Designing an antibody Fv against a DUF7768 domain-containing protein

The target, a DUF7768 domain-containing protein from the Patescibacteria group: MKTTKLVLVSYPLEGNLLTCLDEIQKICINVQRAKYIPVAPQIFAIADKQNTDEQVRKVVLNCTKMCLSNMLVNELWMYGSVLTRDMIVSVRLASRYKIPIVPKSEIALRIFMP

The starting Fv, numbered sequentially along each chain: VH: EVQLVESGGGLVKPGGSLKLSCTASGFTFSSYGMSWVRQTPEKRLEWVAFINYNGSIKYYPDTVKGRFTISRDNAENTLYLQMSSLKSEDTAIYYCARRKEPYFDYWGLGTTLTVSS VL: DIQMTQSPSSLSASLGGRVTITCKASQDILALIAWYQHKPGKGPRLLIHYLDTLGPGIPSRFSGSGSGRDYSFSISNLEPEDVATYYCLQFYSGTSFGAGTKLELK

Predicted starting complex, target first:
Amino acid sequence: MKTTKLVLVSYPLEGNLLTCLDEIQKICINVQRAKYIPVAPQIFAIADKQNTDEQVRKVVLNCTKMCLSNMLVNELWMYGSVLTRDMIVSVRLASRYKIPIVPKSEIALRIFMP
Amino acid sequence: EVQLVESGGGLVKPGGSLKLSCTASGFTFSSYGMSWVRQTPEKRLEWVAFINYNGSIKYYPDTVKGRFTISRDNAENTLYLQMSSLKSEDTAIYYCARRKEPYFDYWGLGTTLTVSS
Amino acid sequence: DIQMTQSPSSLSASLGGRVTITCKASQDILALIAWYQHKPGKGPRLLIHYLDTLGPGIPSRFSGSGSGRDYSFSISNLEPEDVATYYCLQFYSGTSFGAGTKLELK
Repeated sequence: MKTTKLVLVSYPLEGNLLTCLDEIQKICINVQRAKYIPVAPQIFAIADKQNTDEQVRKVVLNCTKMCLSNMLVNELWMYGSVLTRDMIVSVRLASRYKIPIVPKSEIALRIFMP
Repeated sequence: EVQLVESGGGLVKPGGSLKLSCTASGFTFSSYGMSWVRQTPEKRLEWVAFINYNGSIKYYPDTVKGRFTISRDNAENTLYLQMSSLKSEDTAIYYCARRKEPYFDYWGLGTTLTVSS
Repeated sequence: DIQMTQSPSSLSASLGGRVTITCKASQDILALIAWYQHKPGKGPRLLIHYLDTLGPGIPSRFSGSGSGRDYSFSISNLEPEDVATYYCLQFYSGTSFGAGTKLELK
């Protein structure tokens, strides 16, 4: 049997966060169908209605840093039509801790294709 | 230890063809994308070809597109660059480089191509 | 294509000194920059990647910094083995190198 992998979802949190949430939920469904376990802090951060947009970005960034720095996830999967500075922080941490970066968007494919 | 060894360089007349090889050892070759990068006589570095780990995707800059073909044989741990319609501006030292996305972490010593009448 | 303007083209410095080399990108590259050392008869050697992360076995006297379009690379406590040509590389869009900086010791 294949070892089940935990996949951290990286997505640009710009513009309407409810639209981002809808796209991230679709991504998580596709990740599950591919037989991986999606890890998506964005879902919980956006669900907390007390969070401002900036607090959402901070919560997601902190959770992402913890996951990568403690090697709690197996891979970082990159989505979205743009790259943000917070996403690059995640890329640098994944590289530092030798966590594979898996590009899923056209911009990420151009930069991170193995 | 990671080793990349280029071969096949030489003197070719304009319009000619040449195939370079790069033999890899010390790592799982089929897990890495690879590139060819050349150093011109002016000491400038130019990327000239990329191939992903299984060979399904290849990229070239416009300067060599249509004239150069990158390929790999993962069973033989060997990278190739087929060059045709060579021009004097293709004169360079050609390096084989392992891609550790997105940068090049290991390079060979190079093989020299001279294109001259 | 992204153009990388590297300066100076050459420099000379004393042992134990410090040098700084700059690269300016034609557009924002989100700190996706690496620095290479190249000596004649050898392949280029990775020094720094992802802006400021040292490559394997690279001593901490090498450093990188910058943001947006403007990036710097420094060598402190210069040693004789640092005589080489240094190149920046952007990897945000395609792959392009700076023109190189030749370092000599006085």

All structures and binding effects described here are computed predictions, not measurements.

1. Q: If a variant with heavy-chain I57T/R99I and light-chain Y92L were built, would it be predicted to outbind the starting design? A: Probably not; it would fall far short. Heavy-chain I57 normally rests against target M113, heavy-chain R99 hydrogen-bonds to the backbone of target I111, and light-chain Y92 grazes target L83, I107 and I111. Threonine offers less nonpolar surface, and isoleucine's side chain cannot hydrogen-bond. The variant has no reliable pose, so the cause stays uncertain.

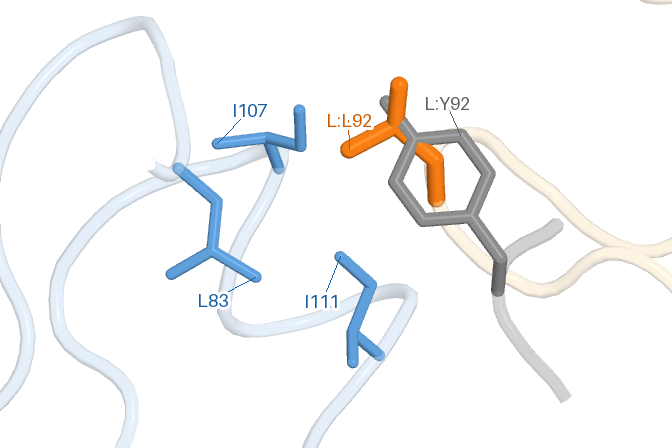
Light-chain Y92L beside target L83, I107 and I111, with the old side chain gray, the new one orange and target residues blue. Dashes in these pictures mark polar contacts in a single prediction; the description keeps to bonds found in a majority of the models.

2. Q: Would the modelled binder bind better or worse after light-chain D52N? A: Worse, apparently. D52, in CDR-L2, forms a salt bridge with target R92. Asparagine is similar in shape and still hydrogen-bonds to that arginine, which suggests that the negative charge is what matters.

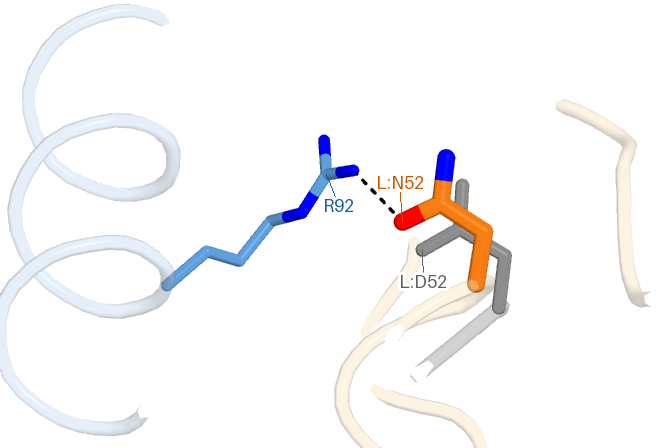
Light-chain D52N beside target R92.

3. Q: Is heavy-chain R99K expected to increase affinity? A: Yes, an increase is expected, and the edit is carried forward. Arginine at this CDR-H3 position hydrogen-bonds to the backbone of target I111, while lysine reaches that of R110 too. Its compact charged tip may fit better among the backbone oxygens. Light-chain L51 also gains packing against target R92.

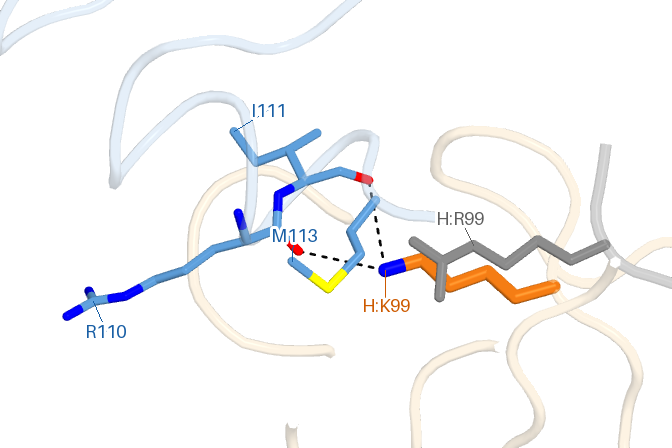
Heavy-chain R99K with target R110, I111 and M113.

4. Q: Is the variant with heavy-chain G33V/P102F and light-chain Y50V a predicted improvement over the best design so far? A: No, it's a large step backward. Light-chain Y50 lies against target V91, R92, S95 and F112, a spread that valine is probably too small to cover. The heavy-chain edits add bulk where G33 skims target P114 and P102 meets target I111 and F112. With no dependable pose, these effects cannot be separated.

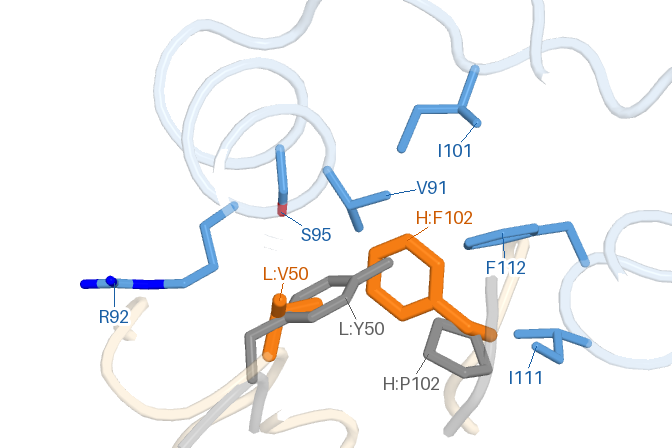
Light-chain Y50V and heavy-chain P102F with target V91, R92, S95, I101, I111 and F112.

5. Q: Suppose light-chain T53E were introduced. What would happen to predicted binding? A: It would probably weaken. T53 has no lasting target contact, and glutamate only brushes target R92 and R96, forming no salt bridge. Meanwhile, heavy-chain K99 loses its hydrogen bond to target I111, and light-chain Y50 loses a backbone hydrogen bond to target R92. The extra charge seems not to repay that disturbance.

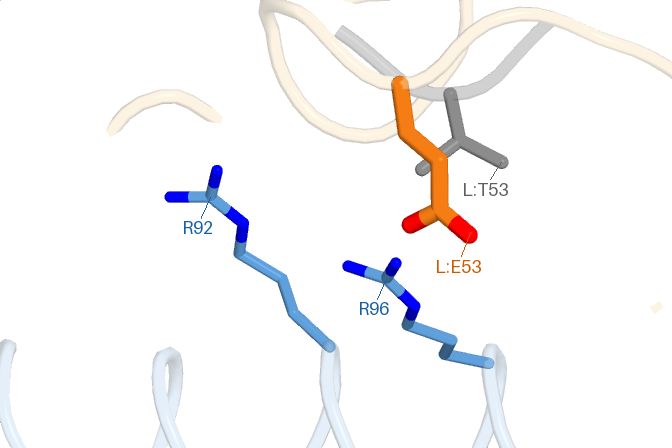
Light-chain T53E near target R92 and R96.

6. Q: Would a light-chain L30Y variant be expected to beat the best design so far? A: Probably not; it would trail by a wide margin. L30, in CDR-L1, nestles against target L83, R85 and I88, whereas tyrosine just grazes L83 and I88. The hydrogen bonds lost in round 5 disappear here too, as does the packing of heavy-chain Y59 on target R110. The ring may be too bulky, shifting the whole binder.

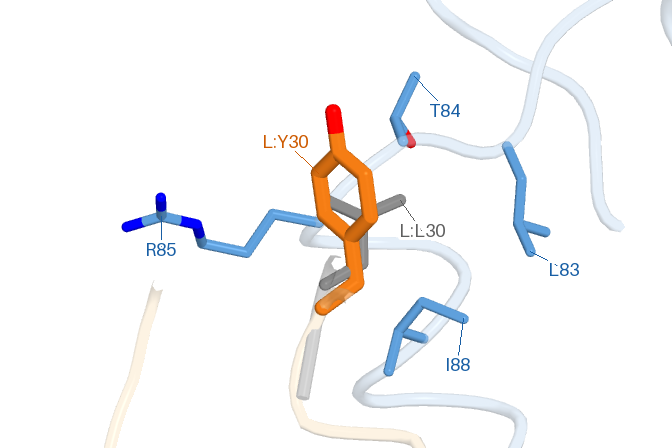
Light-chain L30Y with target L83, T84, R85 and I88.

7. Q: Would predicted binding be better or worse after heavy-chain F50H and light-chain L32T? A: Much worse. Heavy-chain F50 presses against target M113, and light-chain L32 against target I88 and I111. Both edits put smaller, more polar side chains at hydrophobic contacts. That plausibly costs packing, but no trustworthy pose emerges to show which matters more.

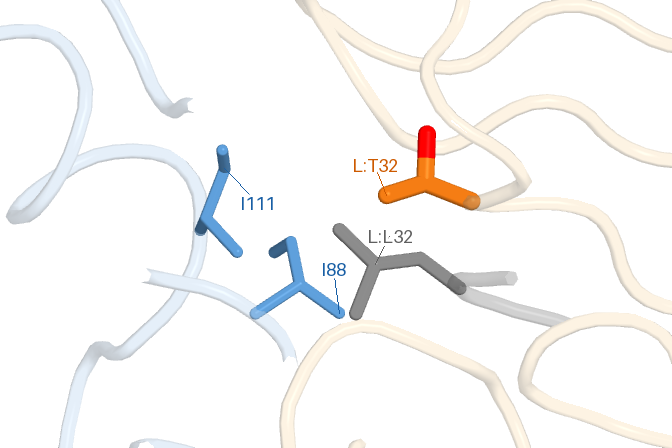
Light-chain L32T with target I88 and I111.

8. Q: Are heavy-chain Y53L and light-chain D28L/F91P together expected to increase affinity? A: No; little change is expected, and they are not kept. Heavy-chain L53 preserves both the packing and the backbone-to-backbone hydrogen bond with target P114, so the ring seems dispensable. Light-chain position 28 has no steady contact either way, and position 91 still only skims target I111. That isoleucine gains packing from light-chain Y92 but loses its bond to heavy-chain K99.

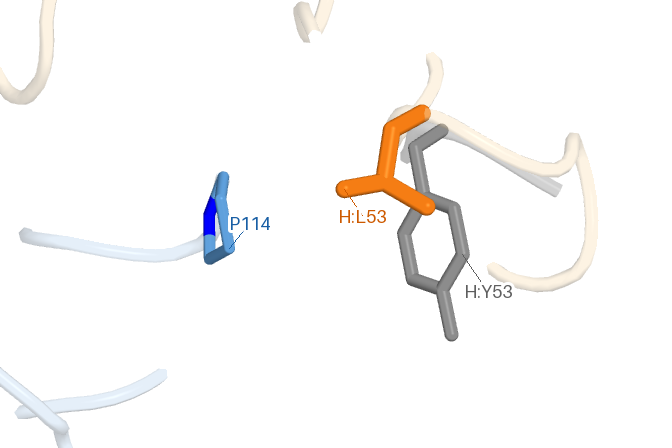
Heavy-chain Y53L beside target P114.

9. Q: Is heavy-chain Y59Q/P102G a computed improvement over the best design so far? A: Yes, an improvement, and both edits are carried forward. Yet glutamine gives up the packing of Y59 on target R110, glycine only brushes target I111 and F112 where proline sat snugly, and heavy-chain K99 loses its bond to I111. These contacts do not explain the gain. Glycine may let CDR-H3 relax, but neither edit is tested alone.

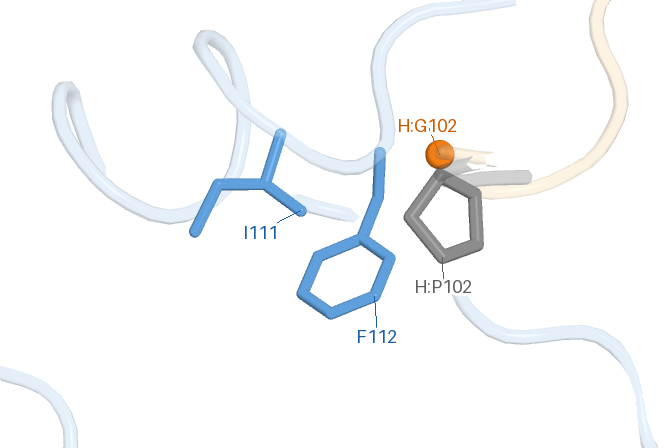
Heavy-chain P102G with target I111 and F112.

10. Q: Suppose heavy-chain E101F were introduced. How would modelled binding respond? A: It would probably weaken sharply. E101 lies against target I101, and phenylalanine keeps that contact while adding target F112. Across the interface, light-chain L30 trades target I88 for R85. The larger hydrophobic group may push the binder out of its preferred position, or the acid itself may be missed.

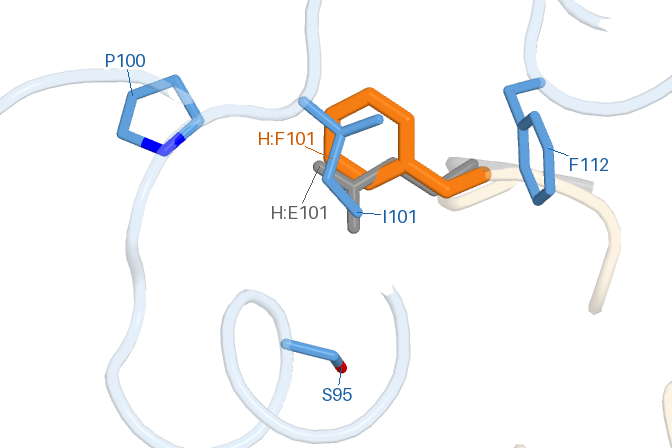
Heavy-chain E101F with target S95, P100, I101 and F112.

11. Q: If heavy-chain D105E and light-chain Y92K were combined, would the variant be predicted to beat the best design so far? A: Probably not; it would fall short. Heavy-chain position 105 stays clear of the target. Light-chain Y92 grazes target L83, R110 and I111, while lysine brushes only I111, and heavy-chain E101 picks up target F112. A positive charge may be unwelcome among hydrophobic residues and an arginine, though D105E could also contribute.

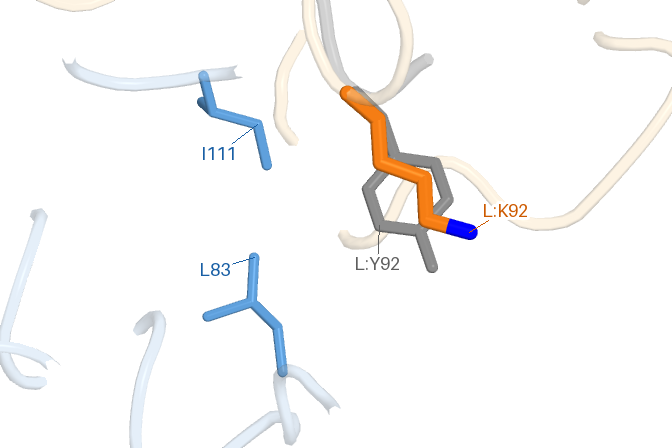
Light-chain Y92K near target L83 and I111.

12. Q: Would the binder be expected to bind better or worse after light-chain S93Q? A: Neither, it should be similar, so serine stays. Both polar side chains make only glancing contact with target R110, suggesting that this CDR-L3 position sits at the edge of the interface.

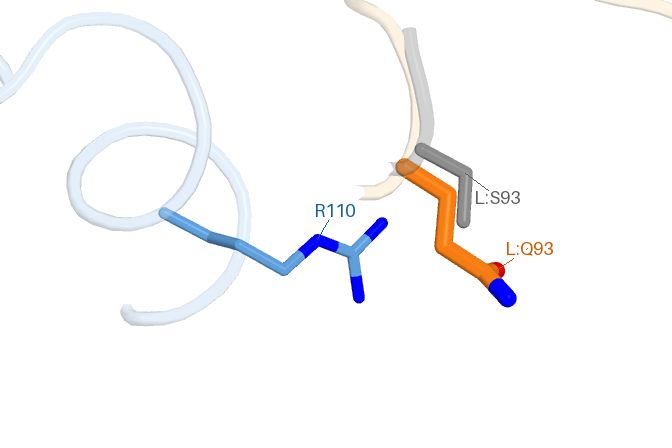
Light-chain S93Q near target R110.

13. Q: Is light-chain L32P/G94A expected to increase affinity? A: No; a large decrease is expected. L32 sits against target I88 and I111, while G94 has no steady contact, and the variant cannot be placed with confidence. Proline would shorten the side chain and constrain CDR-L1. This echoes the loss of L32 in round 7, although both rounds include another edit.

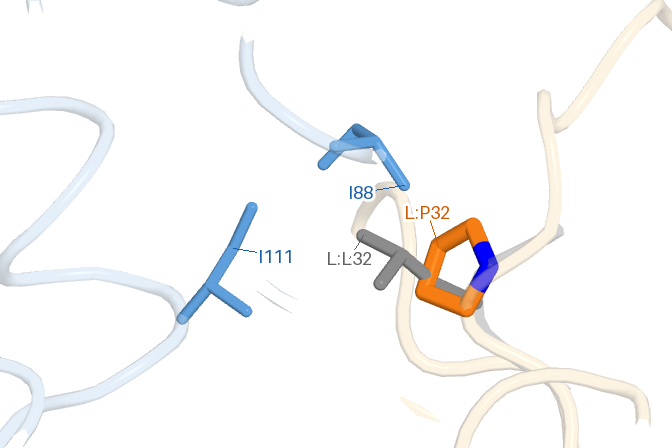
Light-chain L32P, with the variant laid onto the earlier design's pose, beside target I88 and I111.

14. Q: Is the variant with heavy-chain Q59Y and light-chain L51A/Y92L a predicted improvement over the best design so far? A: Yes, an improvement, and all three edits are kept. The restored heavy-chain Y59 covers target R110 and M113, where glutamine had no steady contact, and heavy-chain E101 gains a hydrogen bond to target S95. In the light chain, A51 lets go of target R92, L92 skims target L83 and I111 but no longer R110, and L32 and Y50 lose their packing on target I111 and F112, respectively. Credit cannot be divided, but Y92L now looks less likely to be behind the loss in round 1.

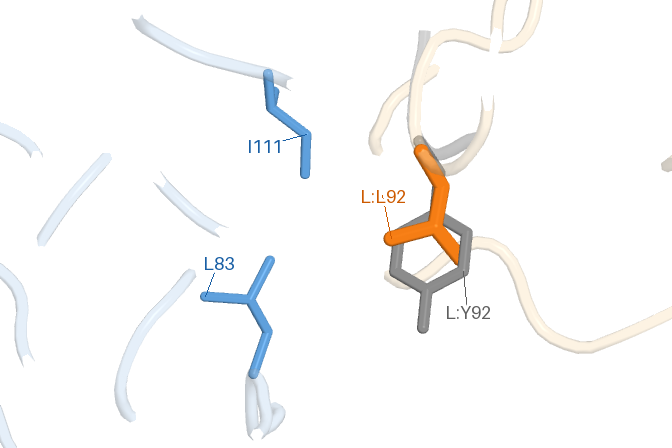
Light-chain Y92L near target L83 and I111.

15. Q: Suppose heavy-chain Y59H/E101M were introduced. What would happen to computed binding? A: It would probably weaken. Histidine loses tyrosine's hold on target R110 and M113. Methionine keeps target I101 and adds F112 but gives up the hydrogen bond to S95, and light-chain Y50 shifts from target S95 to F112. As in round 10, a more hydrophobic position 101 brings no evident benefit, though either edit could be responsible.

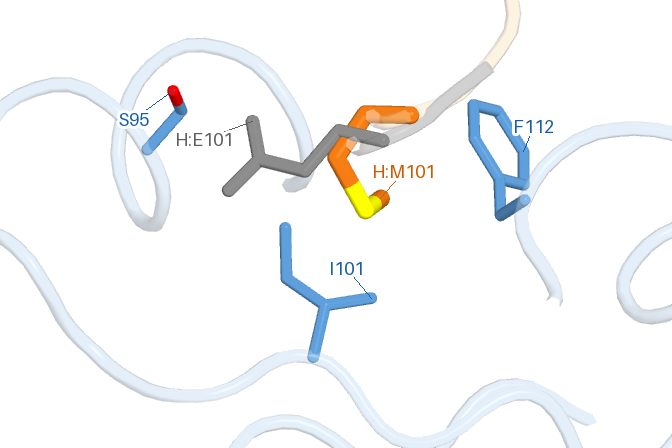
Heavy-chain E101M with target S95, I101 and F112.

16. Q: Would a heavy-chain Y53V/K99N/E101S variant be predicted to beat the best design so far? A: Probably not; it would fall far short. V53 loses the backbone bond and close packing with target P114, which leucine preserved. N99 drops lysine's light contact with target R110 and I111, and S101 exchanges target S95 and I101 for F112. Heavy-chain Y59 also slips off target M113, although light-chain L32 regains target I111. Shortening these side chains together probably sacrifices too much reach.

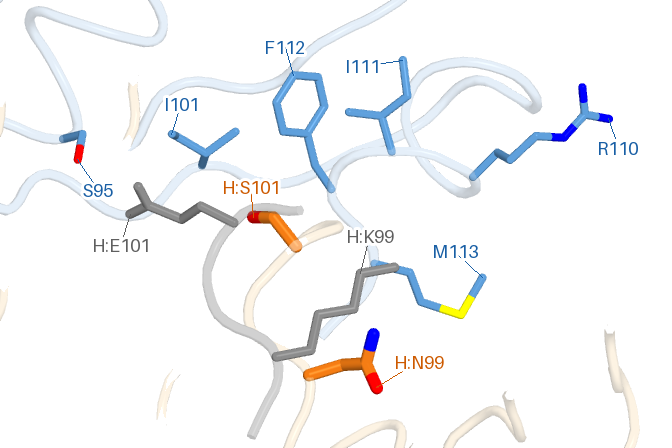
Heavy-chain E101S/K99N with target S95, I101, R110, I111, F112 and M113.

The best design overall comes from round 14 and carries heavy-chain R99K/P102G and light-chain L51A/Y92L. It has a confidently modelled interface and is predicted to bind far better than the starting design.

Its sequence: VH: EVQLVESGGGLVKPGGSLKLSCTASGFTFSSYGMSWVRQTPEKRLEWVAFINYNGSIKYYPDTVKGRFTISRDNAENTLYLQMSSLKSEDTAIYYCARKKEGYFDYWGLGTTLTVSS VL: DIQMTQSPSSLSASLGGRVTITCKASQDILALIAWYQHKPGKGPRLLIHYADTLGPGIPSRFSGSGSGRDYSFSISNLEPEDVATYYCLQFLSGTSFGAGTKLELK

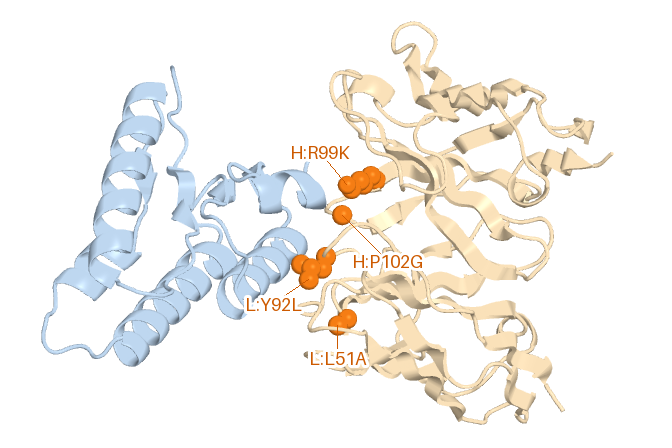
The whole final complex, with the target pale blue, the binder pale orange and side chains that differ from the start as orange spheres.

What does this target want from a binder? Along the target helix spanning R85 to S95, the predictions favor light-chain leucines at 30 and 32 against I88, the broad ring of light-chain Y50 across V91, R92 and S95, and a negative charge at light-chain 52 to pair with R92.

At the target's C-terminal end, they favor surrounding M113 with heavy-chain F50, N52, I57 and Y59, and meeting P114 with tyrosine or perhaps leucine at heavy-chain 53. In CDR-H3, they favor lysine over arginine at 99 and glutamate at 101, which reaches target S95 and I101. Glycine suits heavy-chain 102, where its backbone hydrogen-bonds to that of target I111 in the final design.

The clearest things to avoid are a bulky ring at light-chain 30 or heavy-chain 101, neutralizing light-chain 52, and adding an acid at light-chain 53. Shrinking light-chain L32 or Y50 also looks unfavorable, though that evidence comes only from combined edits.